A binder for this site on the UPF0102 protein A2Y10_06775, from Planctomycetota, must cover nonpolar side chains on strands and a helix while satisfying nearby backbone groups, lysines and asparagines. The binder is a 126-residue nanobody, numbered sequentially rather than by an antibody scheme. All structures and outcomes here are computed, and none has been confirmed by experiment.

Target sequence: MSDAHLLGQWGQKQCEKFYKVKGFKTLTRNFACRTGEIDLIMGKSDGTIVFVEVKTRKSEKFAQAESAISYSKKLRMTKAARLFVNKYKLENNPLRFDVVIVIPNEKGKAEIRHYENAFVPL

Starting nanobody: QVQLQESGGGLVQAGGSLRLSCAASGSTFSPFGEGWYRQAPGKEREFVAGIILGVIRNYADSVKGRFTISRDNAKNTVYLQMNSLKPEDTAVYYCAVIVVDTRTFRLREGSEKIYWGQGTQVTVSS

Here is the predicted structure of the unmutated complex.
Amino acid sequence: MSDAHLLGQWGQKQCEKFYKVKGFKTLTRNFACRTGEIDLIMGKSDGTIVFVEVKTRKSEKFAQAESAISYSKKLRMTKAARLFVNKYKLENNPLRFDVVIVIPNEKGKAEIRHYENAFVPL
Amino acid sequence: QVQLQESGGGLVQAGGSLRLSCAASGSTFSPFGEGWYRQAPGKEREFVAGIILGVIRNYADSVKGRFTISRDNAKNTVYLQMNSLKPEDTAVYYCAVIVVDTRTFRLREGSEKIYWGQGTQVTVSS
């Protein structure tokens, strides 16, 4: 198991904790279909669904350089989200796409950069 | 294996109420979601209400504000409280349970299994 893989898993767990403090529950991790994928899908009891791209970076220098999400990634997330919404009949629920960048600090804790509504579905 | 037993259907006058129950039996499981669907004569089965992981509820527009889905985890039972019933609510109501591999919280297209109940008739008279 590579160090990059372990860092990614750690970052995703930190992202989940961040949302759980805000009253969200994890609906699924690493949702995949033939045409796309989503790192995390979070839900809150008020009906809000959040589709999250999680980026884990070693330092703030890398986080600044990689804050943008590519068109190809937006498209893949949009396709996966549409399938999820149609399958579970969530068309009437509030939906959004977030990007979260997770950076370990020197104390081994996570610094979170949260970009709410980072893009609209394509 | 999961078996679903609906109950609580029947004949009721318009404006009345019914509470449908769906008891799950078989092996212990943690469903991803539960829901209610209905099918009127000559029509396709349509979504009524759903609940995902006990947190996210969704309703068809035609029932929003009148129907409430809920779950009793101790009894493995899902309920549909139907208030202010109308003749157009007349249908066979089916319980559905969606089971996925939740050990990793990973949902893949085509990996879920949907179990259906046999249905319970609801008839709303004018």

Initially, the binder's CDR1 rests on target Phe84 and Tyr88, CDR2 covers the area around target Leu27 and Leu90, and CDR3 runs from target Thr28 to Lys87. Each round edits the baseline, meaning the best design so far.

With Phe105→Leu/Glu112→Asp in CDR3, the binder is predicted to outbind the starting design. Phe105 only grazes target Arg29, whereas leucine packs against Thr26 and makes backbone hydrogen bonds to Thr28 and Arg29. Asp112 retains the salt bridge to target Lys87 and adds a hydrogen bond to Tyr88. Either shorter reach or a better fit against the strand could contribute, and both edits enter the baseline.

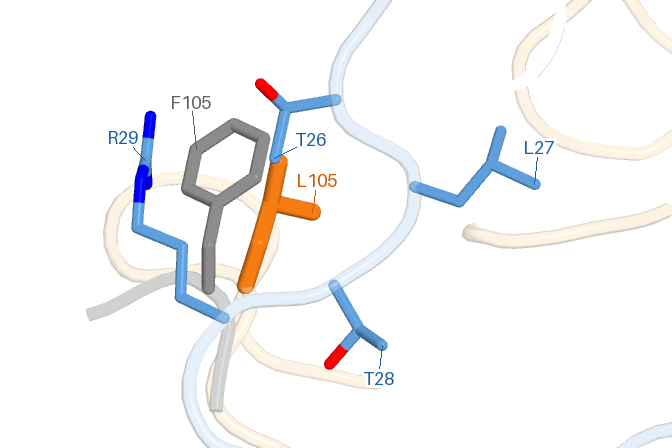
Phe105→Leu beside target Thr26 to Arg29, with the old side chain gray, the new one orange and target residues blue. Throughout, dashed lines are the polar contacts of just the one model drawn; the text goes by what most predictions agree on, which may be fewer bonds.

In the Phe32→Pro variant, the predicted hold on the target is much weaker. This CDR1 phenylalanine packs against target Tyr88, and with proline no reliable pose emerges. Proline removes the aromatic ring and constrains the backbone, either of which could unseat the loop. Phe32 stays.

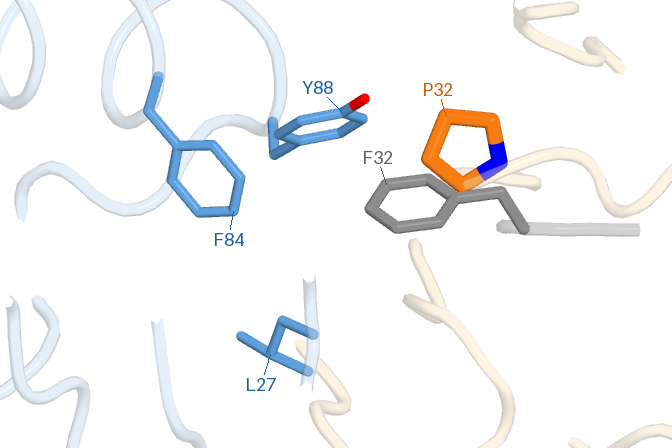
Phe32→Pro near target Leu27, Phe84 and Tyr88.

Against the baseline, the Arg103→Ile variant roughly ties on predicted affinity. Both side chains at this CDR3 position merely brush target Arg29, which probably explains why exchanging a charge for a nonpolar group matters so little. The edit is not kept.

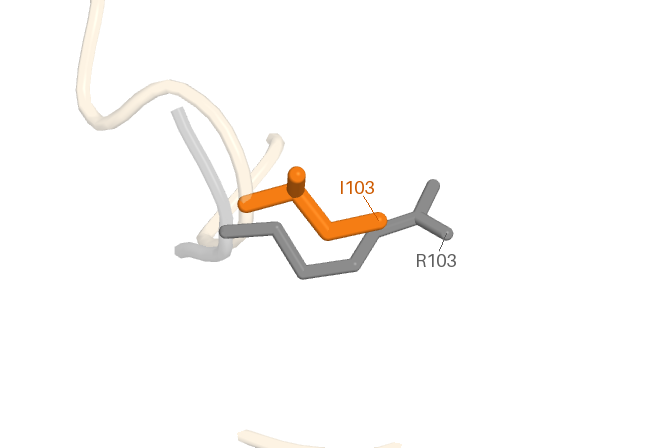
Arg103→Ile, with no target residue close enough to be drawn.

Relative to the baseline, Ile56→Leu/Tyr59→Pro/Thr104→Asp makes the nanobody a better predicted binder. In CDR2, position 56 gives up packing on target Leu27, Gly43, Lys44, Gly47 and Ile49 for a backbone hydrogen bond to Asn93. Binder Arg57 now packs on target Leu90 and bonds to the Tyr88 backbone. Pro59 and Asp104 preserve their predecessors' backbone bonds to target Asn92 and Arg29, respectively. A reseating of CDR2 may account for the gain, though no edit is isolated. All three are carried forward.

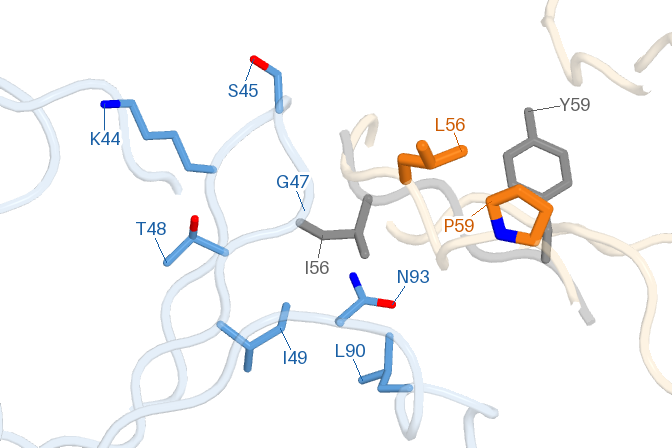
Ile56→Leu/Tyr59→Pro with target Lys44, Gly47, Ile49, Leu90 and Asn93.

In the next round, Phe32→Trp appears to boost modelled binding. Where phenylalanine packs on target Tyr88, tryptophan covers Phe84 as well and hydrogen-bonds to the Leu27 backbone. The indole plausibly suits this spot because it pairs a broad aromatic face with an NH donor, linking the target's helix and strand. Binder Ile52 also gains packing on target Leu27. Trp32 joins the baseline.

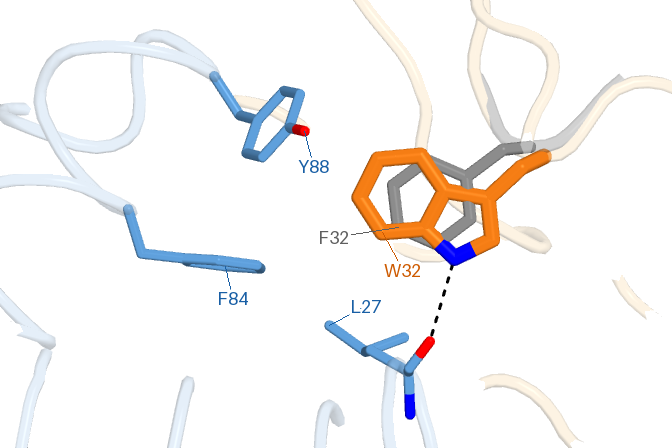
Phe32→Trp among target Leu27, Phe84 and Tyr88.

Consider Leu53→Asn/Val55→Gln in CDR2, which lowers predicted affinity. Asn53 bonds to the backbone of target Thr26 but loses leucine's packing on Leu27 and backbone bond to Lys25. Gln55 stays against target Leu27 and Gly43, reaches Ile49 and bonds to the Lys44 backbone, while binder Ile52 leaves Leu27. The new polar bonds apparently fail to repay the lost nonpolar cover, and the baseline stands.

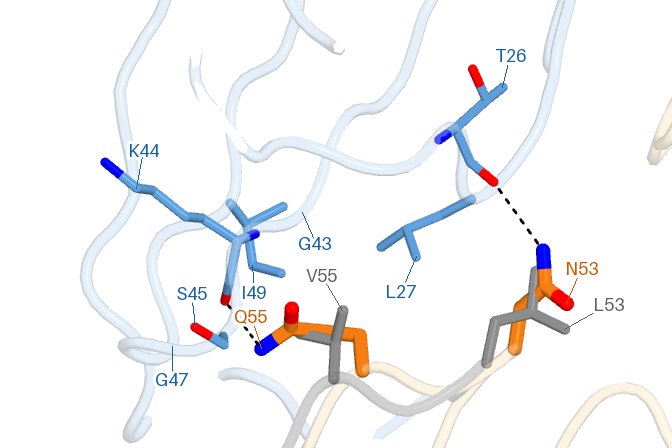
Leu53→Asn/Val55→Gln with target Thr26, Leu27, Gly43, Lys44 and Ile49.

With Leu53→Tyr/Asn58→Asp/Arg106→Lys in place, the binder is predicted to fall far short of the baseline. Tyr53 packs on target Lys25 and Leu27 but lacks the backbone bond to Lys25. Asp58 still engages target Asn92, yet loses Asn93 and sits close to Glu91, where like charges may repel. Lys106 moves from glancing contact to packing on target Asn30. The CDR2 changes are the likelier cause, and none of the edits is kept.

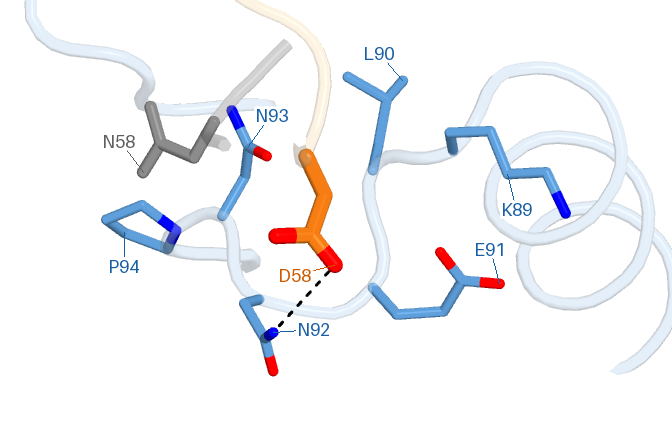
Asn58→Asp beside the target loop from Lys89 to Pro94.

In the Arg106→Tyr/Leu107→Phe/Arg108→Met variant, the computed hold on the target is essentially unchanged. Tyr106 packs on target Arg29 and Asn30, which arginine only skims, while position 108 remains marginal. Phe107 packs on target Thr28 and Phe31 but loses Tyr88 and the backbone bonds to Thr28 and Ala32. Gains and losses along CDR3 may cancel, and the baseline is retained.

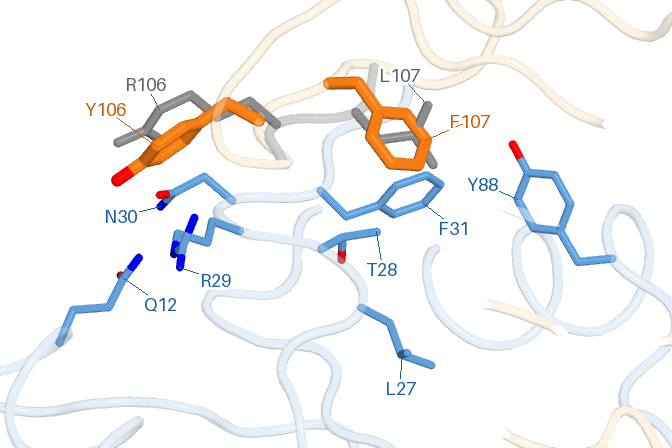
Arg106→Tyr/Leu107→Phe with target Thr28, Arg29, Asn30, Phe31 and Tyr88.

Against the baseline, the Leu105→Met/Asp112→Pro variant loses heavily on predicted affinity. The binder adopts a different pose, in which Met105 has no stable contact in place of leucine's hold on target Thr26, Thr28 and Arg29. Pro112 packs on target Thr28 and Tyr88 but cannot form the salt bridge to Lys87. Releasing two CDR3 attachments together may explain the shift. Both edits are dropped.

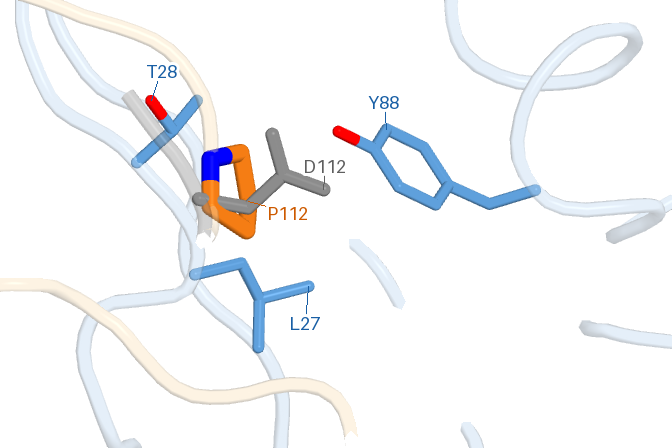
Asp112→Pro with target Leu27, Thr28 and Tyr88, the old binder superimposed on the new pose.

Relative to the baseline, Arg57→Thr/Leu105→Phe makes the nanobody a much poorer predicted binder. Thr57 makes a backbone bond to target Asn93 but lacks arginine's contacts with Tyr88 and Leu90, probably because it is too short. Phe105 keeps the bond to target Thr28 while losing Thr26 and Arg29. The latter echoes the first round, although either edit could be responsible, and neither is kept.

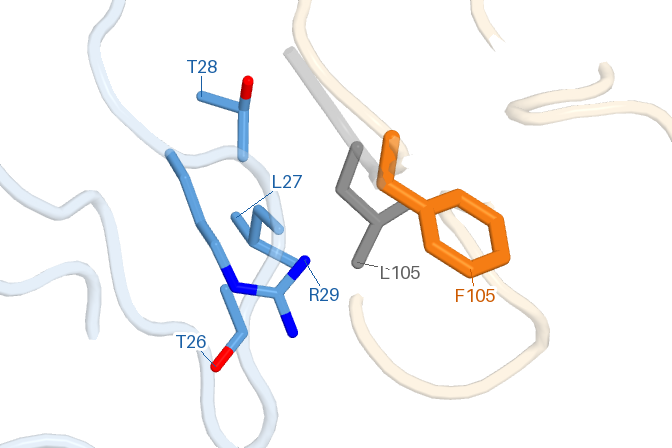
Leu105→Phe beside target Thr26 to Arg29.

The edits Leu53→Ser/Asn58→Asp/Leu107→Phe appear to compromise modelled binding severely. Small, polar Ser53 scarcely reaches target Lys25 and Leu27. Asp58 remains against target Asn92 and Asn93 but loses the bond to the Asn92 backbone, perhaps for want of an amide donor. Phe107 again gives up leucine's backbone bonds and contact with target Tyr88. Because Phe107 is tolerated in another combination, suspicion falls on CDR2. The baseline stands.

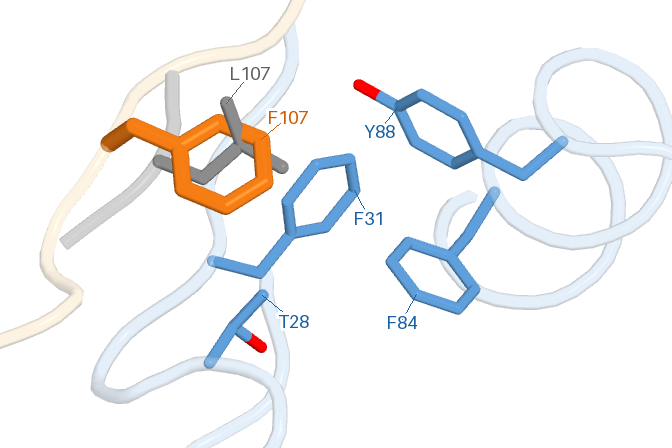
Leu107→Phe with target Thr28, Phe31, Phe84 and Tyr88.

Consider Leu53→Ile/Asp104→Glu/Arg106→Gly, for which predicted affinity is lowered. Ile53 still packs on target Leu27 but loses the backbone bond to Lys25. Glu104 loses its hold on target Arg29, and neighboring binder Leu105 releases Thr26 and Arg29. Gly106 is as peripheral as arginine, but its flexibility could loosen this stretch of CDR3. The edits are discarded.

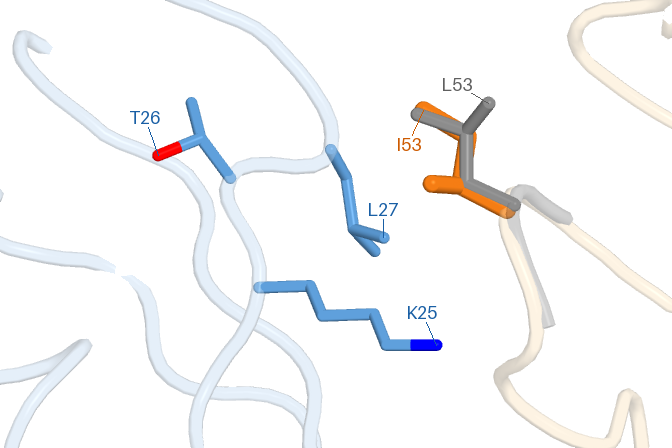
Leu53→Ile beside target Lys25, Thr26 and Leu27.

With Val55→Trp/Asn58→Gln/Asp104→Ala in place, the binder is expected to underperform the baseline by a wide margin. Trp55 extends to target Gly47, Ile49 and Leu90, but binder Leu53 loses its packing on target Leu27. Gln58 touches target Asn92 and Asn93 without asparagine's hydrogen bonds, while Ala104 preserves the backbone bond to Arg29. The larger side chains may push CDR2 out of position. Nothing is carried forward.

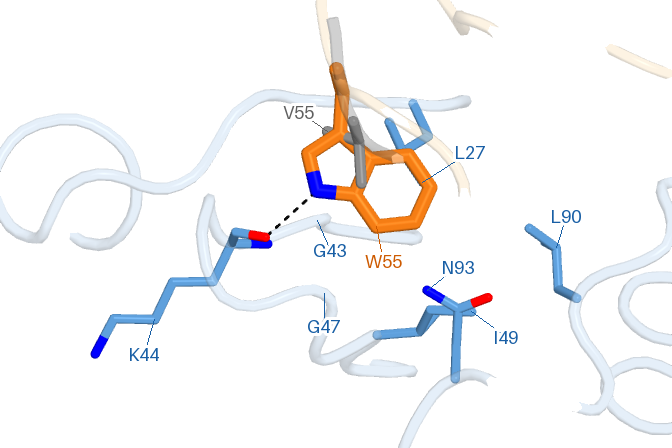
Val55→Trp with target Leu27, Gly43, Lys44, Gly47, Ile49 and Leu90.

In the Arg57→Trp/Leu105→Asp variant, the predicted hold on the target is far weaker. Like threonine, Trp57 exchanges the contacts with target Tyr88 and Leu90 for a backbone bond to Asn93, suggesting that size alone cannot replace arginine. Asp105 makes only a backbone bond to target Asn30, and a carboxylate is a poor substitute for leucine's packing on Thr26. The baseline is unchanged.

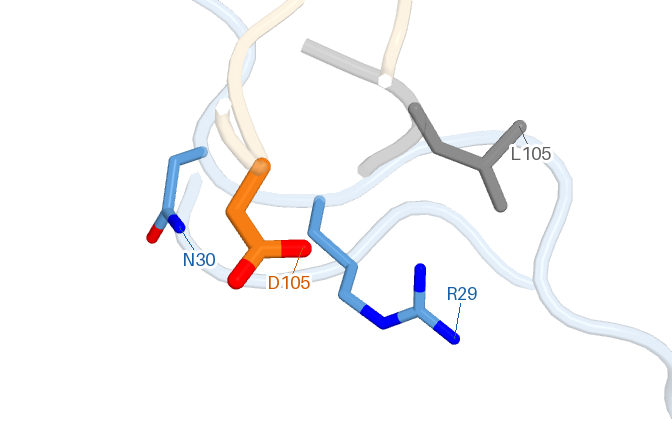
Leu105→Asp with target Arg29 and Asn30, the old binder superimposed on the new pose.

Against the baseline, the Ile98→Val/Leu107→Gly/Asp112→Thr variant loses badly on computed affinity. Val98 still packs on target Tyr88. Gly107 has no side chain to cover target Phe31 and Tyr88, and its backbone bonds disappear as well. Neutral Thr112 forfeits the salt bridge to target Lys87 and the bond to Tyr88. CDR3 seems to lose its footing on both strand and helix, and the edits are dropped.

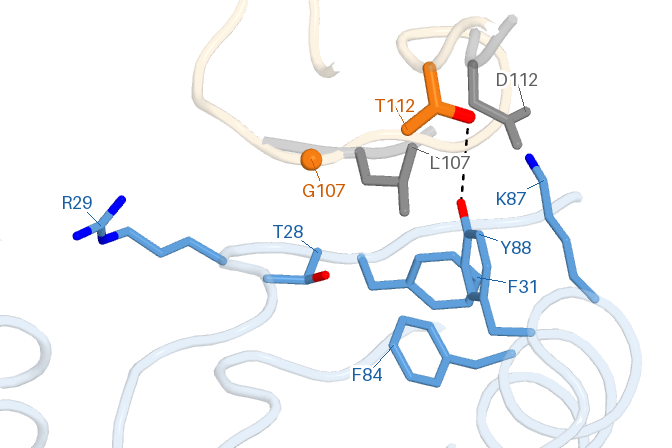
Leu107→Gly/Asp112→Thr with target Thr28, Phe31, Phe84, Lys87 and Tyr88.

Relative to the baseline, Ile98→Val alone gives a roughly equivalent predicted binder. Valine, one carbon smaller, preserves the packing on target Tyr88. This points to positions 107 and 112 as the source of the previous round's loss. Ile98 stays.

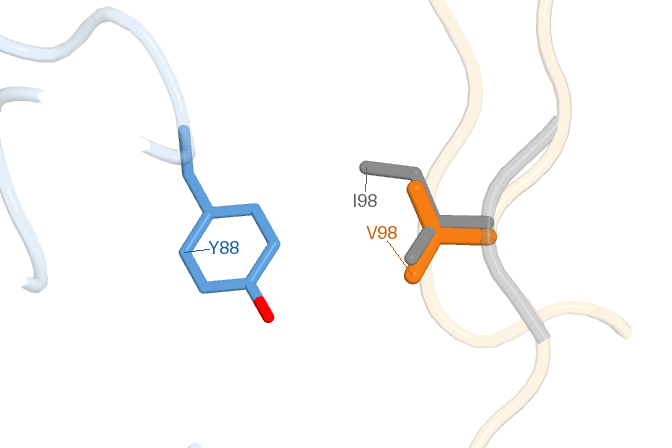
Ile98→Val against target Tyr88.

The pair Ile52→Pro/Gly110→Met appears to compromise modelled binding sharply. In the baseline, Ile52 packs on target Leu27 and Gly110 lies just within reach of Lys87, but the variant yields no dependable pose. Proline could distort CDR2, or methionine could crowd CDR3, and there are no contacts to distinguish these explanations. Neither edit is kept.

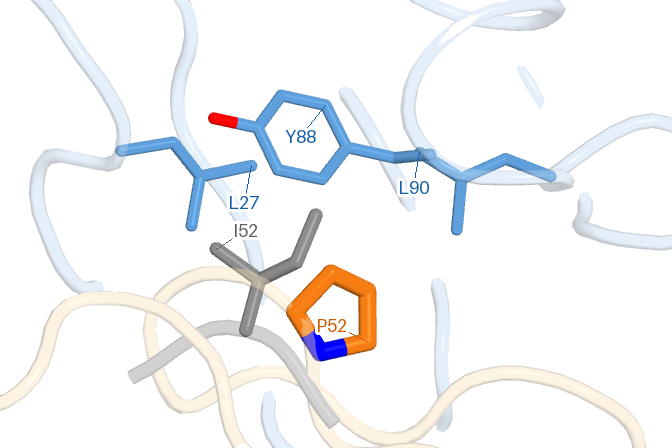
Ile52→Pro near target Leu27, Tyr88 and Leu90.

Consider Ile98→Phe, which neither raises nor lowers predicted affinity appreciably. Phenylalanine packs on target Tyr88 as isoleucine does, while binder Glu109 loses a bond to the backbone of target Arg34. This position seems to accept nonpolar side chains of quite different sizes. The baseline is retained.

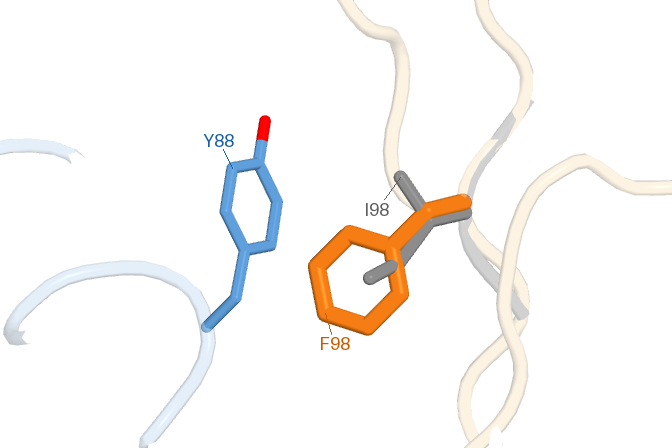
Ile98→Phe against target Tyr88.

The best design is the baseline set in the fifth round, carrying Phe32→Trp/Ile56→Leu/Tyr59→Pro/Thr104→Asp/Phe105→Leu/Glu112→Asp. It is predicted to bind far better than the starting nanobody, and its interface is modelled with confidence.

Final sequence: QVQLQESGGGLVQAGGSLRLSCAASGSTFSPWGEGWYRQAPGKEREFVAGIILGVLRNPADSVKGRFTISRDNAKNTVYLQMNSLKPEDTAVYYCAVIVVDTRDLRLREGSDKIYWGQGTQVTVSS

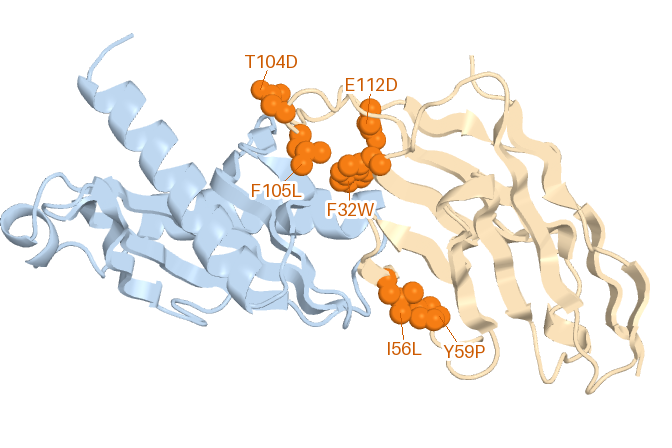
The final complex, with the target pale blue, the binder pale orange and side chains that differ from the start as orange spheres.

The predictions favor a binder that covers target Leu27, Phe84 and Tyr88 while hydrogen-bonding to the surrounding backbone. The clearest preference is tryptophan at binder position 32, the only gain traced to a single edit. In CDR2, they favor aliphatic Ile52, Leu53 and Val55 over target Leu27, a long donor such as Arg57 toward Tyr88 and Leu90, and the short amide of Asn58 against Asn92 and Asn93. In CDR3, they favor Leu105 and a sizable nonpolar residue at 107 along target Thr26 to Ala32, with Asp112 facing Lys87. These CDR2 and CDR3 preferences rest on combined edits and are less certain.

Binder position 98 accepts valine, isoleucine or phenylalanine, and 103 and 108 appear tolerant. The predictions argue against proline at 32 and, more tentatively, at 52 or 112. They also disfavor combinations that put polar residues at 53, bulk at 55, negative charge at 58 near target Glu91, or glycine at 107.